Student: What is the target, and where does the binder sit on it?

Tutor: It is an SH3 domain-containing protein from Agathobaculum desmolans, possibly just one domain of it. The binder, a nanobody, sits across several strands and loops, including an acidic turn and a neighboring hydrophobic patch.

Student: Here is the target sequence: MIQHYYPPAPPLTATVDTDGGAVPLRRTPDISAPVTAHAADGEALTVLNRSAGWLHVCSCGRDGYIPTDFIVLNY

And here is the starting nanobody: QVQLQESGGGLVQAGGSLRLSCAASGRDSSDLDMGWYRQAPGKERELVATITTDDIIEYADSVRGRFTIARDNAKNTVYLQMNSLNPEDTAVYYCNAIRHPGDGGKELVYWGQGTQVTVSS

Predicted structure:
Amino acid sequence: MIQHYYPPAPPLTATVDTDGGAVPLRRTPDISAPVTAHAADGEALTVLNRSAGWLHVCSCGRDGYIPTDFIVLNY
Amino acid sequence: QVQLQESGGGLVQAGGSLRLSCAASGRDSSDLDMGWYRQAPGKERELVATITTDDIIEYADSVRGRFTIARDNAKNTVYLQMNSLNPEDTAVYYCNAIRHPGDGGKELVYWGQGTQVTVSS
């Protein structure tokens, strides 16, 4: 029996949604972790993983963890 | 939408003075850690002065005693008074602010567009 092929789902993305402020991306999902980059208001991010209250994201070869408070997921 | 608008830059002779202003809009400056950074051509952006929401002030060693940061929350503005200027102070000066939303130590970071300060000999 040949199963119907379904194309892979598109990667989940998120948009930074703030009042114009940039959000630090952190190396681990912890507010005390070192900052690795900043994500600008309105920036599109690829979601790599979720960890309670945080998303592991990447953009332009940079990755890190961002609090979910500052993002809108794009379904 | 929070915005920072710098003003007061320009051309000045060595030994002179300038006052930079950074007007915040969209949020009260009393809720922001604010400060000034500068970037000279070919150099990395460096800290000049900061003032926290609790009015704790820090200066870079290179400007201590010559520059003064002040906050006027009634005008939603932070100032940098620059005295005894020398050519090494020539740079684009940027206003910076940090907001700490909620209870968890989270940060939002804001930058102004920059204002040029040129000190001629």
């Amino acid at each position: 029996m040949i199963q119907h092929y379904y194309p892979p789902a598109p990667p989940l993305t998120a948009t930074v949604d703030t009042d114009g402020g940039a959000v630090p991306l952190r190396r681990t999902p912890d507010i005390s972790a070192p900052v690795t980059a900043h994500a600008a208001d309105g920036e599109a991010l690829t979601v790599l993983n979720r960890s309670a209250g945080w998303l592991h994201v990447c953009s332009c070869g940079r990755d890190g963890y961002i609090p979910t408070d500052f993002i809108v997921l794009n379904y | 939408q929070v915005q920072l608008q710098e003003s007061g830059g320009g051309l000045v002779q060595a030994g002179g003075s300038l006052r930079l202003s950074c007007a915040a809009s969209g949020r009260d400056s009393s809720d922001l850690d604010m400060g000034w950074y500068r970037q000279a051509p070919g150099k990395e952006r460096e800290l000049v002065a900061t003032i926290t929401t609790d009015d704790i002030i820090e200066y870079a060693d290179s400007v201590r005693g010559r520059f003064t940061i002040a906050r006027d929350n009634a005008k939603n503005t932070v100032y940098l008074q620059m005295n005894s200027l020398n050519p090494e102070d020539t740079a684009v000066y940027y206003c910076n602010a940090i907001r700490h939303p909620g209870d968890g130590g989270k940060e939002l970071v804001y930058w102004g567009q920059g204002t040029q300060v040129t000190v001629s000999s």

How do they meet?

Tutor: We number each chain sequentially, without an antibody scheme. The binder's Gln1, Val2, Arg27, Arg99 and Tyr110 gather around the target's Asp19. Its CDR3 loop also reaches the target's Pro24, Arg26, Ile31, Asp69 and Phe70, among others. All structures and binding effects here are computed, not measured.

Student: Each round is compared with the baseline, the best design so far. Does G105V reduce the binder's affinity?

Tutor: Yes, predicted affinity decreases. Gly105 in CDR3 only brushes the target's Ile31, whereas valine rests against it. The added hydrophobic contact doesn't explain the loss; perhaps the loop needs glycine's backbone freedom here.

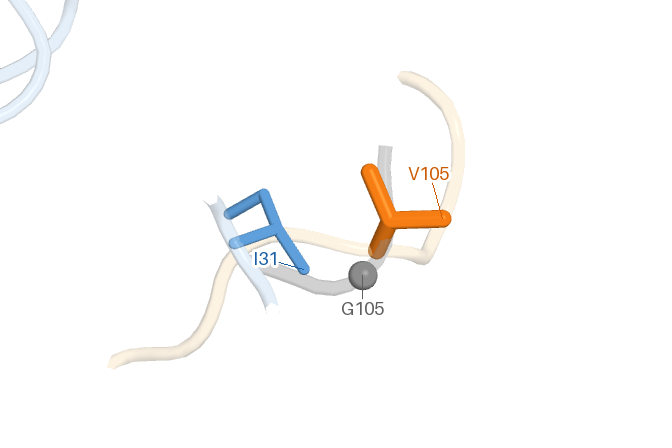
G105V beside the target's Ile31, with the old side chain gray, the new one orange and target residues blue. Here and below, any dashes link polar atoms that lie close in one sampled model; only those that persist from model to model count as bonds in the text.

Student: Does the G104E variant enhance binding?

Tutor: No, it reduces predicted binding. Gly104 grazes the target's Ile31, while glutamate finds no lasting partner. The binder's Gly105 gains a backbone hydrogen bond to the target's Arg26, suggesting the loop shifts, but without net benefit.

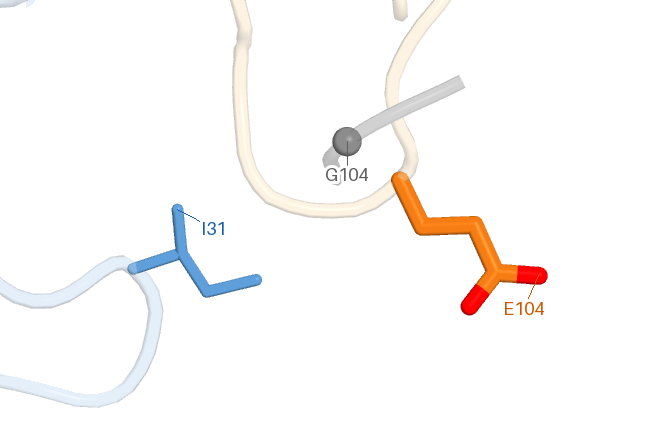
G104E with the target's Ile31.

Student: Would L108D hurt how this binder sticks?

Tutor: Yes, it's predicted to hurt badly. Leu108 in CDR3 nestles against the target's Thr18, Gly21 and Phe70. With aspartate, the binder cannot be placed reliably. Burying a charge in that hydrophobic spot is probably costly.

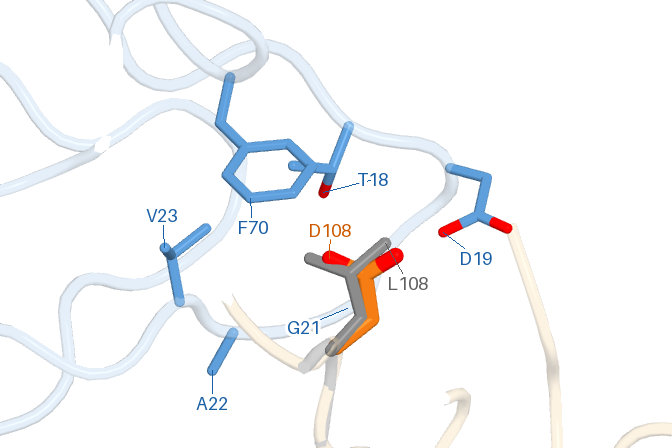
L108D overlaid on the baseline pose, with target residues including Thr18, Gly21 and Phe70.

Student: Is the E107V variant likely to gain or lose affinity?

Tutor: Likely to lose a great deal. Glu107 in CDR3 lies against the target's Pro24 and forms a salt bridge with its Arg26. Valine leaves the binding arrangement uncertain. Short and branched, it may be unable to cover the proline, and it offers the arginine nothing.

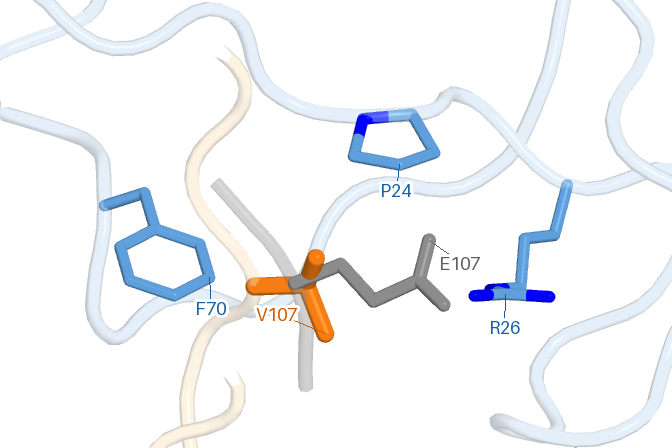
E107V overlaid on the baseline pose, with the target's Pro24, Arg26 and Phe70.

Student: Does L108N reduce affinity?

Tutor: Yes, predicted affinity falls sharply, and again no dependable pose emerges. Asparagine is neutral, so charge alone cannot explain the aspartate result. Leucine's nonpolar bulk against the target's Thr18, Gly21 and Phe70 seems to matter.

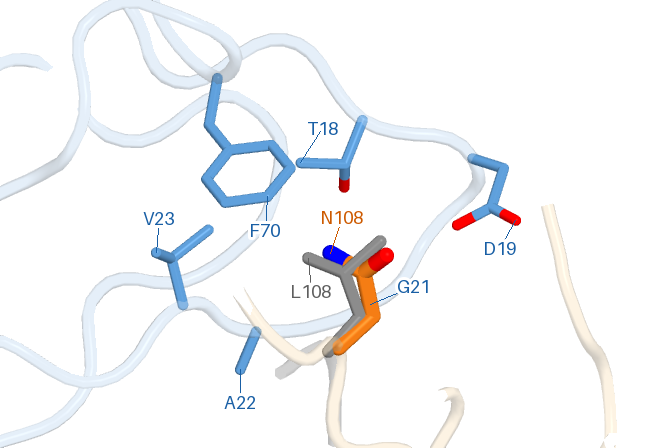
L108N overlaid on the baseline pose, with target residues including Thr18, Gly21 and Phe70.

Student: Does G104A enhance binding?

Tutor: No, modelled binding weakens. Alanine skims the target's Ile31 just as glycine does, and the binder's Gly105 again gains a backbone hydrogen bond to the target's Arg26. These contacts don't account for the decline.

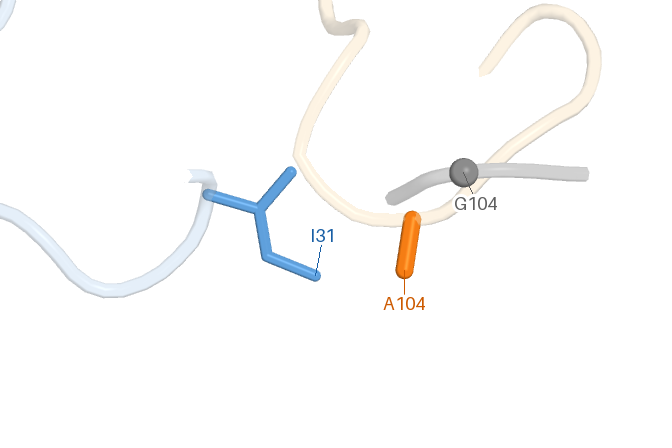
G104A with the target's Ile31.

Student: Would R27L hurt?

Tutor: Yes, it's expected to hurt considerably. Arg27 in CDR1 makes a salt bridge with the target's Asp19, which leucine cannot replace, and the position loses steady contact. The binder's Pro101 also comes off the target's Phe70, so the effect seems to spread into CDR3.

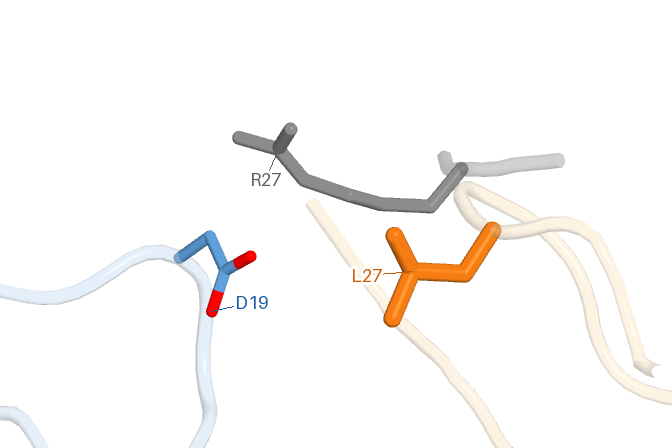
R27L with the target's Asp19.

Student: Is P101V likely to gain or lose affinity?

Tutor: Likely to gain, and it becomes the baseline. Both proline and valine at this CDR3 position lean on the target's Phe70, while the binder's Glu107 loosens from the target's Pro24. The contacts give no obvious reason for the gain. Valine may keep the hydrophobic contact while freeing the backbone from proline's ring.

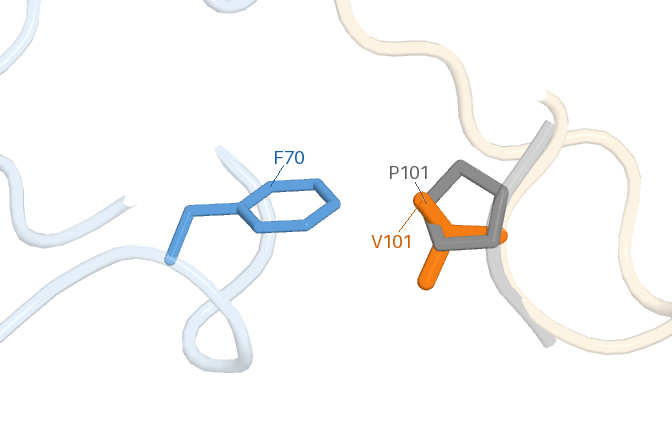
P101V with the target's Phe70.

Student: With Val101 in place, does R99H reduce affinity?

Tutor: Yes, computed affinity drops steeply. Arg99 in CDR3 supplies another salt bridge to the target's Asp19. Histidine, shorter and mostly neutral, holds no stable contact. The binder's Lys106 and Val109 also lose their packing against the target's Ile31 and His38, respectively, so Arg99 may help position the whole loop.

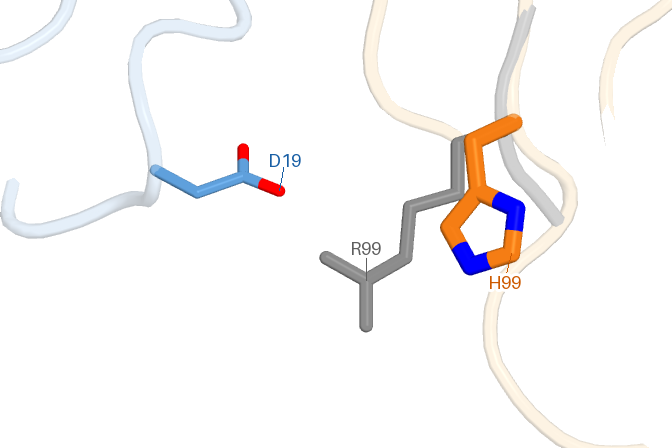
R99H with the target's Asp19.

Student: Does E107Y enhance binding?

Tutor: Yes, it enhances predicted binding and joins Val101 in the baseline. With Val101 present, Glu107 only grazes the target's Ala22, Val23, Pro24, Arg26 and Phe70, so there is no firm salt bridge to give up. Tyrosine settles against Pro24. Aromatic rings pair well with proline, which plausibly explains the gain.

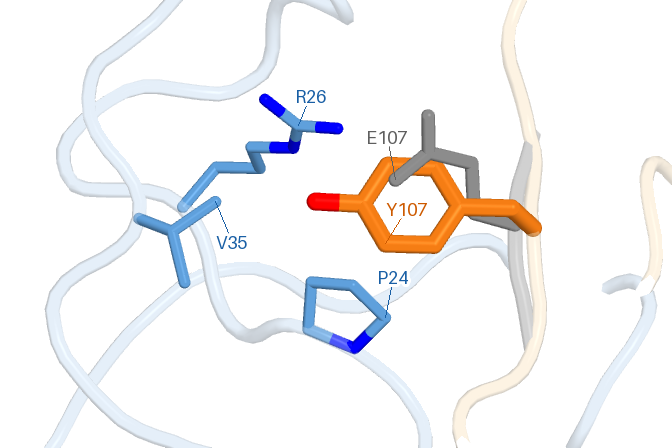
E107Y with the target's Pro24, Arg26 and Val35.

Student: Would G104V hurt this baseline?

Tutor: Yes, it's predicted to hurt. Valine, like glycine, hardly reaches the target's Ile31. The hydrogen bond from the binder's Gly105 backbone to the target's Arg26 reappears, while the binder's Lys106 stops packing against the target's Asp69. The loop may be shifting unfavorably.

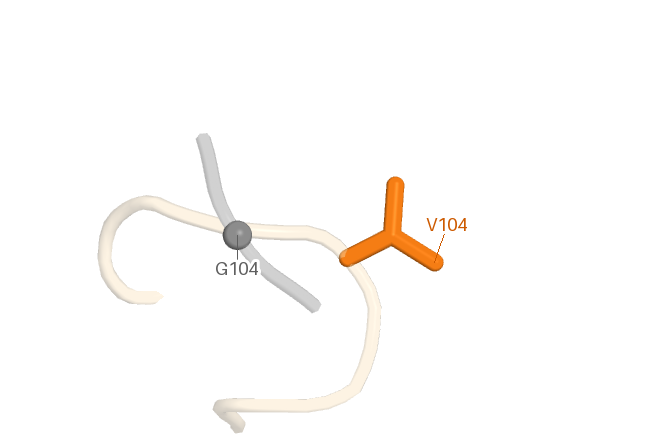
G104V, with no target residue near enough to be drawn.

Student: Is Y107D likely to gain or lose affinity?

Tutor: Likely to lose heavily. Tyrosine's packing on the target's Pro24 gives way to glancing contacts there and nearby. Aspartate makes no salt bridge with the target's Arg26, so a negative charge seems a poor substitute for covering the proline.

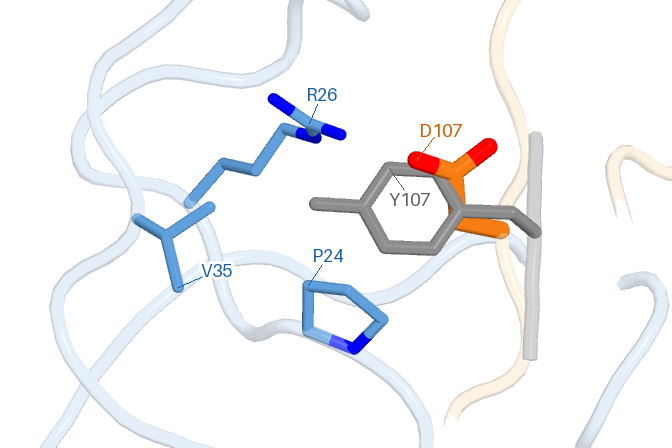
Y107D with the target's Pro24, Arg26 and Val35.

Student: Does Y107R reduce affinity?

Tutor: Yes, predicted affinity plunges, and the binder's placement becomes uncertain. Arginine is long, but it removes the ring lying on the target's Pro24 and would bring positive charge near the target's Arg26. Size alone apparently isn't enough.

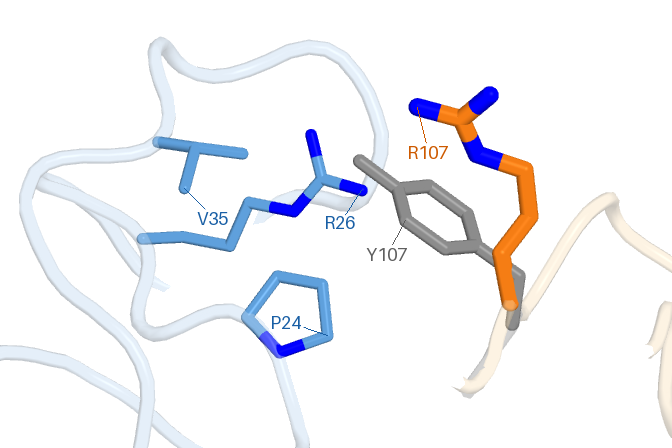
Y107R overlaid on the baseline pose, with the target's Pro24, Arg26 and Val35.

Student: Does Y110N enhance binding?

Tutor: No, it greatly reduces modelled binding. Tyr110 in CDR3 hydrogen-bonds to the target's Asp19 and lies across its turn from Asp19 to Gly21. Asparagine manages only a hydrogen bond to that turn's Gly20 backbone. The binder's Gln1 loses its own bond to Gly20, and its Val2 loses both packing and a backbone bond with Asp19. The ring seems to support this whole cluster.

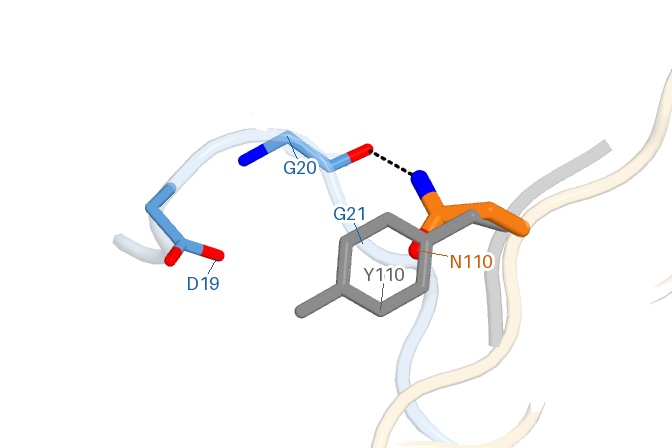
Y110N with the target's Asp19, Gly20 and Gly21.

Student: Would R99E hurt?

Tutor: Yes, it's expected to hurt severely. The salt bridge to the target's Asp19 disappears, and glutamate, which probably repels that residue, finds no steady contact. The binder's Tyr110 loses its hydrogen bond to Asp19, and its Val2 loses its packing there. The binder's Gln1 trades a bond to the target's Gly20 for one to Asp19, evidently too little compensation.

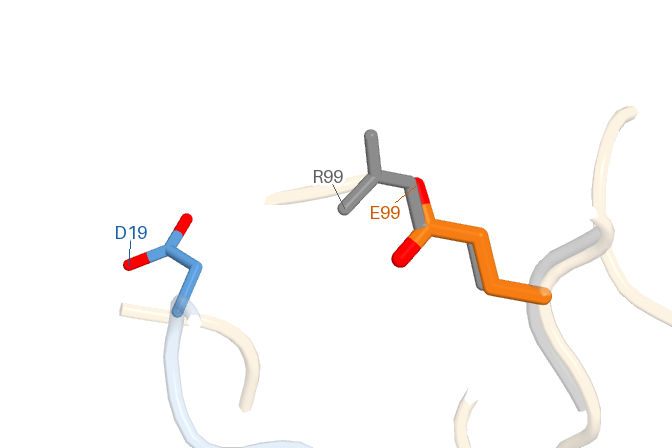
R99E with the target's Asp19.

Student: Is Y110M likely to gain or lose affinity?

Tutor: Likely to lose substantially, with no trustworthy pose. Methionine is hydrophobic but has neither a flat ring to cover the target's Gly20 and Gly21 nor a hydroxyl for its Asp19. Tyrosine may need both features, though these changes don't separate them.

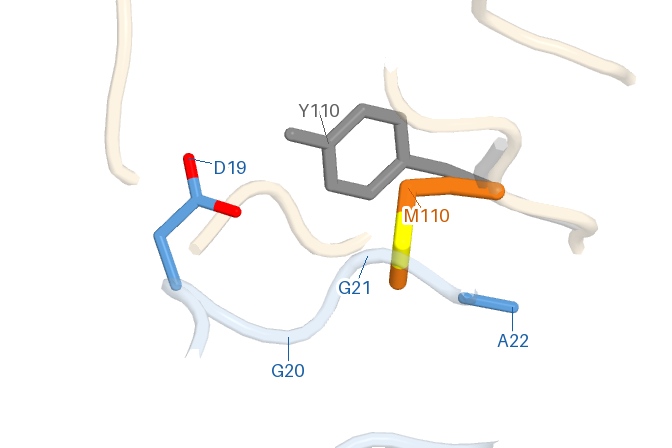
Y110M overlaid on the baseline pose, with the target's Asp19, Gly20, Gly21 and Ala22.

Student: Does R27K reduce affinity?

Tutor: Yes, predicted affinity decreases greatly. Lysine keeps the positive charge but not the salt bridge to the target's Asp19. The binder's Gln1 also loses its bond to the target's Gly20, and its Val2 stops packing on Asp19. Arginine's reach and broad hydrogen-bonding tip probably matter beyond its charge.

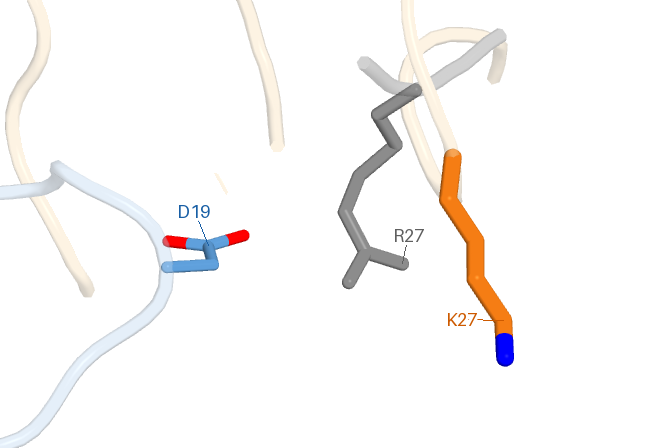
R27K with the target's Asp19.

Student: Does G104S enhance binding?

Tutor: No, predicted binding is essentially unaltered, so the baseline keeps glycine. Both residues just brush the target's Ile31. Glycine is therefore not indispensable here, though the contacts leave unclear why serine is tolerated when alanine, glutamate and valine are not.

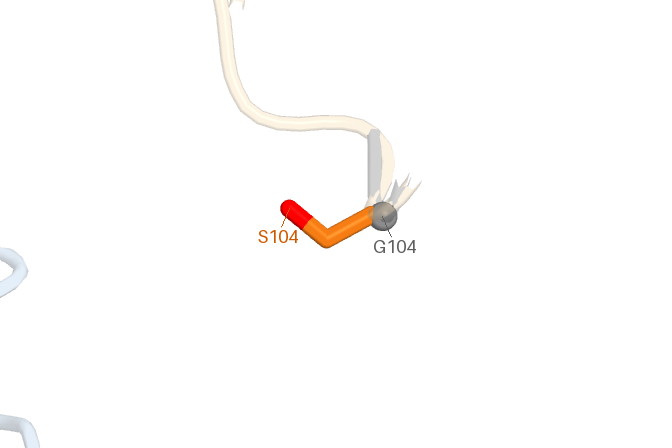
G104S, with no target residue near enough to be drawn.

Student: Which design is best overall?

Tutor: The one carrying P101V and E107Y. Its predicted binding is far better than the starting design's, and its interface is modelled with confidence.

Its sequence is: QVQLQESGGGLVQAGGSLRLSCAASGRDSSDLDMGWYRQAPGKERELVATITTDDIIEYADSVRGRFTIARDNAKNTVYLQMNSLNPEDTAVYYCNAIRHVGDGGKYLVYWGQGTQVTVSS

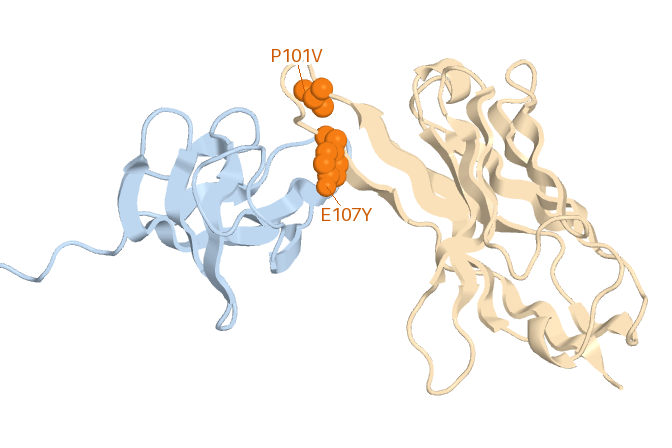
The final complex, with the target pale blue, the binder pale orange and the changed side chains, Val101 and Tyr107, as orange spheres.

Student: What does this target want from a binder?

Tutor: The predictions favor surrounding the target's Asp19 with arginines at binder positions 27 and 99 and tyrosine at 110, whose ring also covers the target's glycine turn. They favor hydrophobic packing next door: the binder's Leu108 against the target's Thr18, Gly21, Val23 and Phe70, Val101 against Phe70, and Tyr107 against Pro24.

The binder's Lys106 makes a salt bridge with the target's Asp69, and its Val2 and Val109 make backbone bonds with the target's Asp19 and Ala22, although no round tests those positions.

The predictions argue against replacing either arginine, even with lysine at 27, and against giving up the ring at 110. They also disfavor small polar side chains at 108, and valine, aspartate or arginine at 107. At the loop's tip, they favor glycine or serine at 104 and glycine at 105, where valine adds a contact yet lowers expected affinity.